Interviewer: What is the target, and where does the binder sit?

Designer: It is a GCN5 family acetyltransferase. The binder, a nanobody, sits mostly against two loops, one rich in aspartates and one carrying a tryptophan and a proline, and reaches a helix beside them.

Interviewer: The target sequence is: MNQADTFSYRTKDLVIELATPEDYERVGELTAQSYFAAGHFETPEDSYLQFVRKVRERAEQAEIYVVRREAKIVGSMTLIQIGSDYADIALPGELEIRMLSVDPAAQRGGIGRAMVGATIERARSLPGINAVSLTTGSTWHSARALYESMDFVHVPQRDWVVPGTDISLVVYARKL

The starting nanobody is: EVQLVESGGGLVQAGGSLRLSCVASGITIRYSLMAWYRQPPGNERDWVATIQATYIRYADSVKGRFTVSRDNAKNTLYLQMNSLEPEDTATYYCWDGRYKIWGQGTLVTVSS

This is the structural model for those sequences.
């Protein structure tokens, strides 16, 4: 039995748990809409936005979590280890957060913090995992402040630029 | 240790085709963000294409003419180049995004 099947994290009125196949369409829509709203894409039909909508395929190689408030999905994230097609920066021993998104109508209420907290607890429960890592845009100060407030540390030597773009990404890691 | 080795370059007439290979060791290309770059003589290295999982993206200058693919059993990344133009003349490099490793490059010369 995969331990992820039983993992659940509760804080205040939020429940964070593994997505089921019935959730996948909503997860894909939420993630693509969140990315488009961030202003990095000219059209919702962008091939990368279609890529993030392929949730079933992603779930085969990664743990996809949903955040529920009163049974409604208000956020999602993907947790990834090295050895998955979806890992960007993960090194051995790291649990990487990707595709973290919050429903714009629900952004206030600590949903991002709850997801990061759940990730830290999930990482503690996984054999061989001793850190959480992620990337965020270098100018995305609110996201950086959130991670720093949760004991993530900027690791400048791992920073990188997305190939074929001007998007600068900074790497954060948190030891457990 | 991580190594990337490109091959398949050579001299080709305009309108021709070539297929480049990048054989990886020390990493599994299936699980890596990989890219092709090229450096024209006397110029800076330019991005050509990126592949991660099923996501593939091309520079506008090669879109429709170049195709990236992988053979996971051979741990090899490919660049199929069709309808080659003299402006495609360059040393072509593969690149790994996790460890930021470059190959040694393979020269493609397109004559008119």
């Amino acid at each position: 039995m995969n331990q992820a099947d039983t993992f659940s994290y509760r804080t205040k009125d939020l429940v964070i748990e593994l997505a089921t196949p019935e959730d996948y369409e909503r997860v894909g829509e939420l993630t693509a809409q969140s990315y488009f709203a961030a202003g990095h894409f000219e059209t919702p039909e962008d091939s990368y936005l279609q890529f993030v909508r392929k949730v079933r395929e992603r779930a085969e190689q990664a743990e996809i979590y949903v955040v529920r408030r009163e049974a409604k999905i208000v956020g999602s994230m993907t947790l990834i280890q090295i050895g998955s097609d979806y890992a960007d920066i993960a090194l051995p021993g790291e649990l990487e957060i990707r595709m973290l998104s919050v429903d714009p109508a629900a952004q206030r209420g600590g949903i991002g913090r709850a997801m990061v907290g759940a990730t830290i607890e999930r990482a503690r429960s996984l054999p061989g995992i001793n850190a959480v890592s992620l990337t965020t845009g270098s100018t995305w100060h609110s996201a950086r402040a959130l991670y720093e407030s949760m004991d993530f540390v900027h690791v400048p030597q791992r920073d990188w630029v997305v190939p074929g773009t001007d998007i600068s990404l900074v790497v954060y890691a948190r030891k457990l | 240790e991580v190594q990337l080795v490109e091959s398949g370059g050579g001299l080709v007439q305009a309108g021709g085709s070539l297929r480049l290979s990048c054989v990886a060791s020390g990493i599994t290309i299936r699980y890596s963000l990989m890219a092709w770059y090229r450096q024209p003589p006397g110029n800076e290295r330019d991005w050509v294409a990126t592949i991660q999982a099923t996501y593939i993206r091309y520079a506008d200058s090669v879109k429709g003419r170049f195709t990236v693919s992988r053979d996971n059993a051979k741990n090899t990344l490919y660049l199929q180049m069709n309808s080659l133009e003299p402006e495609d003349t360059a040393t072509y490099y593969c690149w790994d995004g996790r460890y930021k490793i470059w190959g040694q490059g393979t020269l493609v010369t397109v004559s008119s």

Numbering is sequential along each chain, with no antibody scheme. What evidence are we discussing?

Designer: Every structure and outcome here is computed by a prediction model; no binding has been measured. Each mutant is compared with the reference, the best design so far.

Interviewer: What does R30K do in the nanobody's CDR1?

Designer: Predicted affinity is essentially unchanged. Arginine forms a salt bridge with target D85, whereas lysine only grazes it, so that bridge appears dispensable.

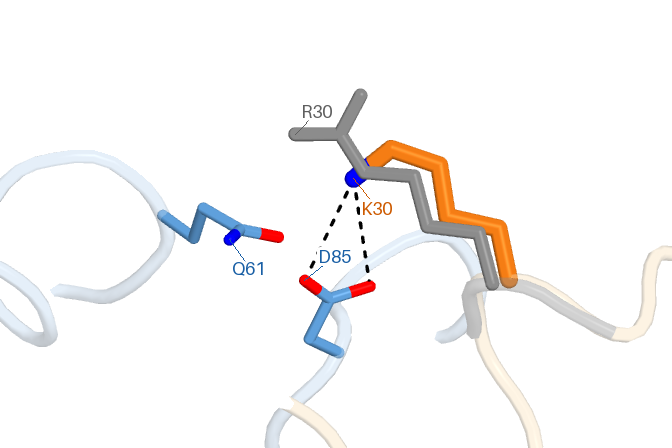
R30K near target Q61 and D85, with the old side chain gray, the new one orange and target residues blue. These views use one predicted model apiece and draw its polar contacts as dashes; the text counts only contacts that most of the models share.

Interviewer: And A53Y+Y99L+K100Y, spanning CDR2 and CDR3?

Designer: This mutant ranks far lower. In the reference, A53 nestles against target F51, D85 and Y86, Y99 meets target L91, and K100 meets target W160. The mutant cannot be placed reliably. Tyrosine may crowd the alanine's niche, but no single swap can be blamed.

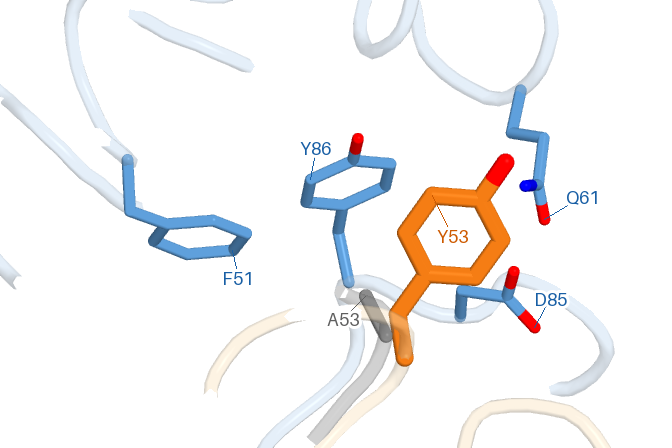
A53Y overlaid on the reference pose, with target F51, Q61, D85 and Y86.

Interviewer: What about R30K+L33F+T54D?

Designer: Together they are predicted to be harmless. In CDR1, F33 keeps leucine's contact with target W160 and adds P163, while K30 again gives up the bridge. In CDR2, T54 only skims target F51 and K54, and aspartate finds no lasting partner. Binder A53 also loses target Y86.

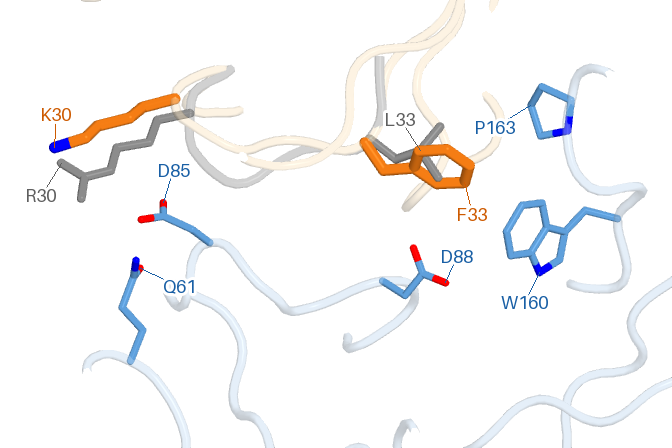
L33F and R30K with target Q61, D85, D88, W160 and P163.

Interviewer: How does L33Y+R57Y+W95F fare?

Designer: The modelled interface deteriorates sharply. All three original residues face one target loop: L33 lies against W160, R57 in CDR2 hydrogen-bonds to the P163 backbone, and W95 in CDR3 rests on that proline. The mutant's placement is too uncertain for contacts to explain the drop.

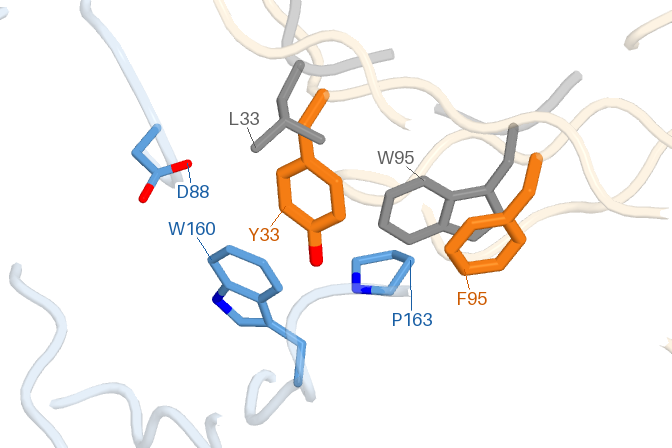
L33Y and W95F with target D88, W160 and P163.

Interviewer: What happens with Y31R in CDR1?

Designer: It ranks about level. Tyrosine lies along target G83, S84 and D85; arginine touches only D85, forming a salt bridge. Meanwhile binder R98 loses its hydrogen bonds to the backbone of target A87 and A90, so gains and losses may cancel.

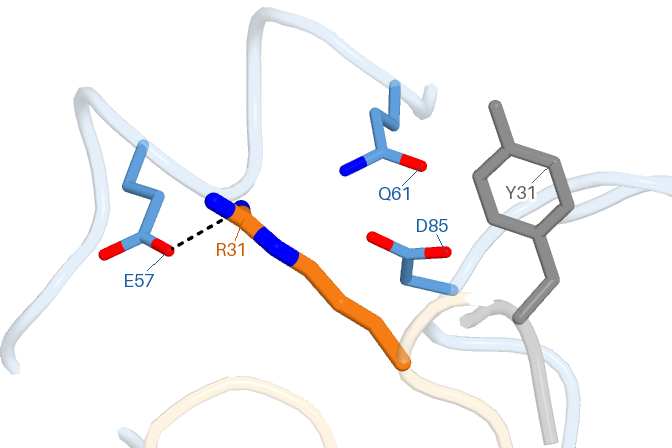
Y31R with target E57, Q61 and D85, the old binder overlaid on the new pose.

Interviewer: And Y31S+L33F+R57S?

Designer: Predicted affinity hardly moves. S31 retains only target G83, F33 spans W160 and P163, and S57 drops the hydrogen bond to P163. Binder R30 gains a hydrogen bond to target Q61 and packing against D85. Neither Y31 nor R57 seems essential in this combination, so the starting design remains the reference.

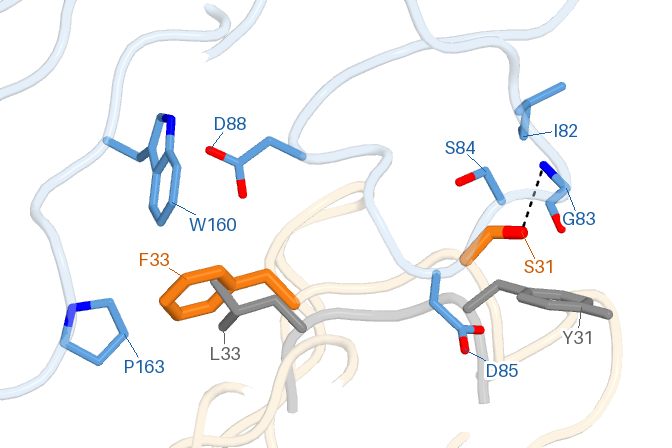
Y31S and L33F with target I82, G83, S84, D85, D88, W160 and P163.

Interviewer: What does G97L do in CDR3?

Designer: It is predicted to improve binding and becomes the reference. Glycine makes no lasting contact, while leucine settles against target D88, I89 and W160, probably covering hydrophobic surface that was left unused. Binder L33 and K100 both leave W160, and K100 instead hydrogen-bonds to the backbone of target Q157 and D159.

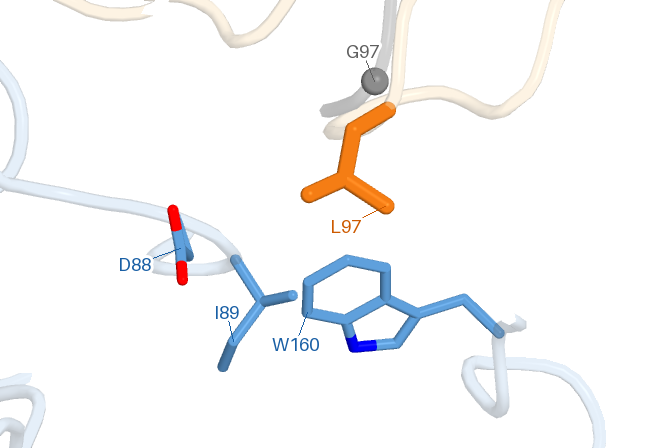
G97L with target D88, I89 and W160.

Interviewer: With L97 in place, what about Q52E in CDR2?

Designer: Predicted affinity rises, and this swap is carried forward too. Glutamine hydrogen-bonds to target D88. Glutamate instead packs against and hydrogen-bonds to target Y48, and forms a salt bridge with the target's R98, distinct from the binder's R98. That bridge plausibly outweighs repulsion from nearby D88. Binder L33 also regains target W160, and A35 reaches P163.

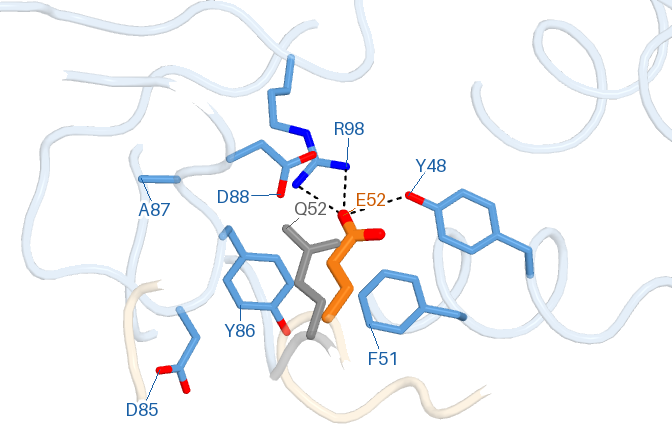
Q52E with target Y48, F51, D85, Y86, A87, D88 and R98.

Interviewer: And Y55M, in the same loop?

Designer: That mutant ranks lower. Tyrosine lies against target S47, Y48 and F51 and hydrogen-bonds to S47. Methionine keeps the two aromatic neighbors but loses S47, and binder E52 loses its hydrogen bond to Y48. A flexible chain probably fits this helix less well than a flat ring with a hydroxyl.

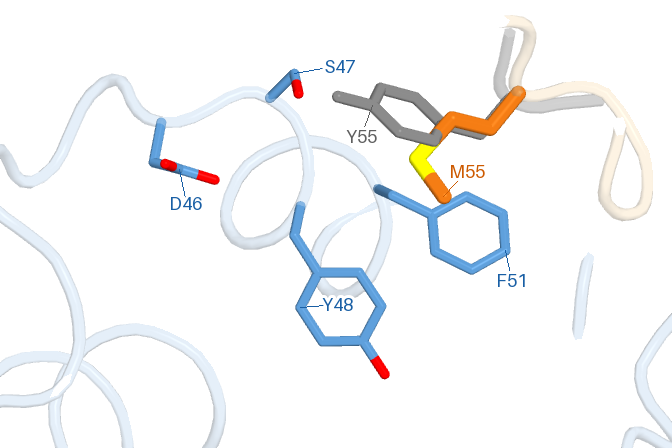
Y55M with target D46, S47, Y48 and F51.

Interviewer: What comes of L33D?

Designer: Predicted affinity falls steeply. Leucine's contact with target W160 disappears, and aspartate presses against target D88. Repulsion between the two acids is a likely cause, with no compensating bridge like the one at position 52. Binder A35 also loses target P163, and K100 loses its bond to Q157.

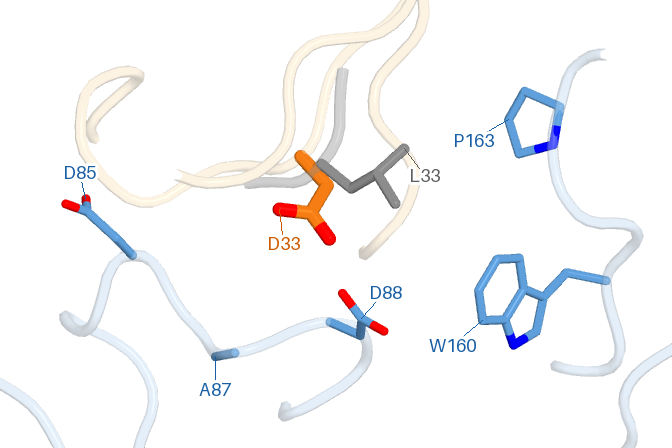
L33D with target D85, A87, D88, W160 and P163.

Interviewer: And L33F on its own?

Designer: It is predicted to be harmless, without any gain, so leucine stays. Phenylalanine keeps target W160 and reaches P163, while binder A35 loses that proline. Either hydrophobic side chain seems adequate here.

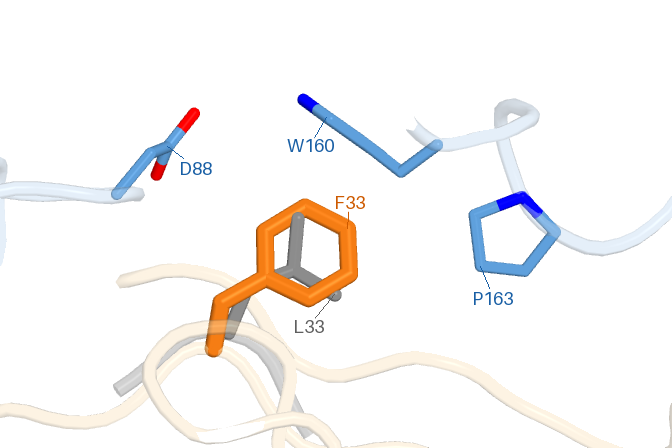
L33F with target D88, W160 and P163.

Interviewer: How about Y31S+T54S+K100Q?

Designer: The combination is predicted to be helpful, and all three swaps enter the reference. S31 keeps target G83 but releases S84. S54 brushes target F51, as threonine does, plus K54 and E57. Q100 keeps lysine's hydrogen bonds to the backbone of target R158 and D159, but loses the one to Q157 and the packing against R158. Binder E52 loses its hydrogen bond to target Y48. These contacts don't explain the gain, and no swap can be credited alone.

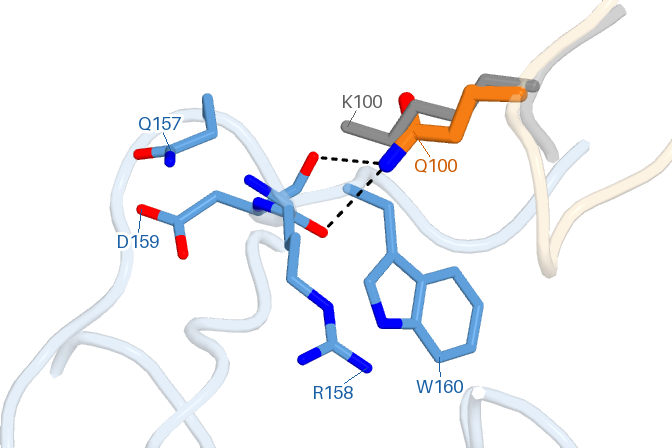
K100Q with target Q157, R158, D159 and W160.

Interviewer: What does L97H do?

Designer: It is predicted to impair binding severely. Histidine touches the same target residues as leucine, D88, I89 and W160, and even adds a hydrogen bond to D88, though binder A53 loses target Y86. Burying a polar ring beside I89 and W160 may cost more than that bond returns.

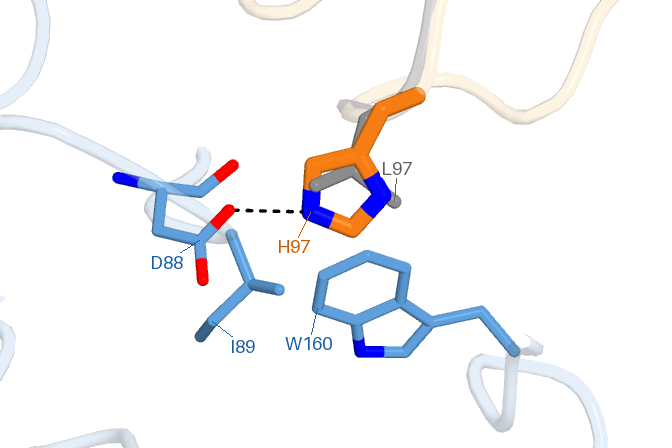
L97H with target D88, I89 and W160.

Interviewer: And L97G, restoring the original residue?

Designer: The modelled interface deteriorates. Leucine's packing against target D88, I89 and W160 vanishes. Binder R30 gains a hydrogen bond to the target G83 backbone and T50 reaches P163, apparently without making up for it. This supports leucine's value in the newer background as well.

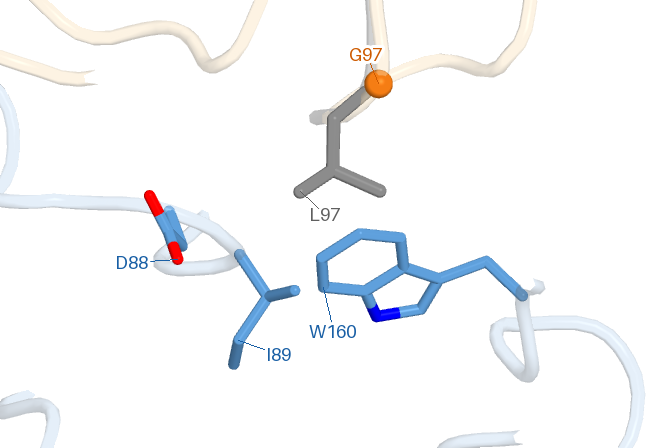
L97G with target D88, I89 and W160.

Interviewer: What about Y55K?

Designer: It ranks far below the reference. Lysine keeps the hydrogen bond to target S47 but loses all of tyrosine's packing, including Y48 and F51. Binder E52 loses its bridge to target R98, and A53 leaves target F51 and Y86, although S31 gains a hydrogen bond to D85. Taken with the milder drop for methionine, this suggests that packing matters more here than the hydrogen bond.

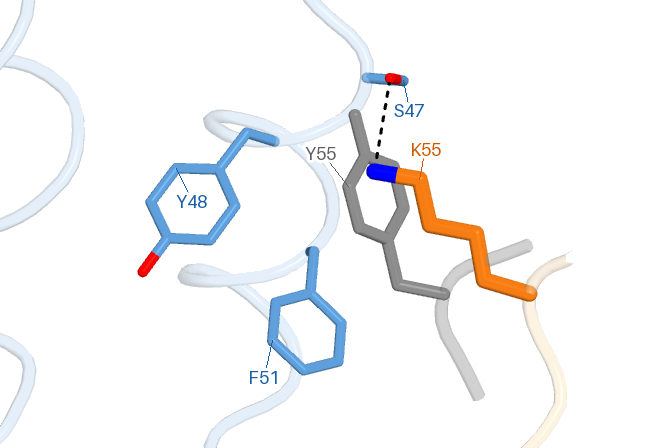
Y55K with target S47, Y48 and F51.

Interviewer: Which design is best overall?

Designer: The one carrying Y31S+Q52E+T54S+G97L+K100Q. It ranks far above the start, and its interface is predicted with confidence. Its sequence is: EVQLVESGGGLVQAGGSLRLSCVASGITIRSSLMAWYRQPPGNERDWVATIEASYIRYADSVKGRFTVSRDNAKNTLYLQMNSLEPEDTATYYCWDLRYQIWGQGTLVTVSS

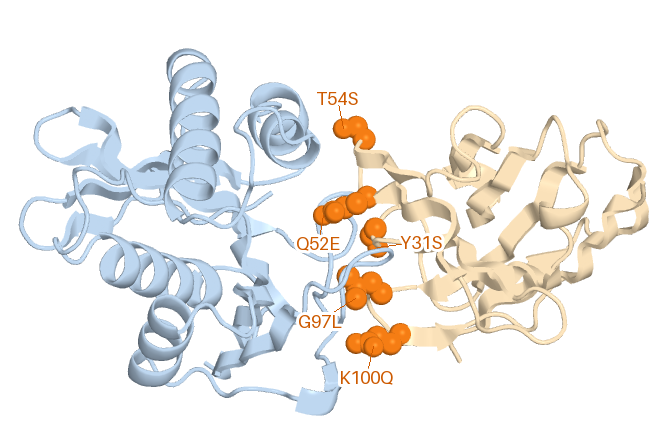
The final complex, with the target pale blue, the binder pale orange and side chains that differ from the start as orange spheres.

Interviewer: So what does this target want from a binder?

Designer: The predictions favor leucine at binder position 97 against target I89 and W160, tyrosine at 55 against Y48 and F51, glutamate at 52 paired with target R98, and leucine or phenylalanine at 33 beside W160.

Around these, binder A35, framework W47 and W95 cover target P163, A53 meets F51 and Y86, and binder R98 and Y99 hold the loop around L91, though none is tested alone. Q100 offers a polar group to the target backbone, while positions 30, 31 and 54 appear tolerant.

The predictions disfavor aspartate at 33 beside target D88, histidine or glycine at 97, and methionine or especially lysine at 55. At those positions, well-fitted nonpolar packing seems to count for more than a hydrogen bond.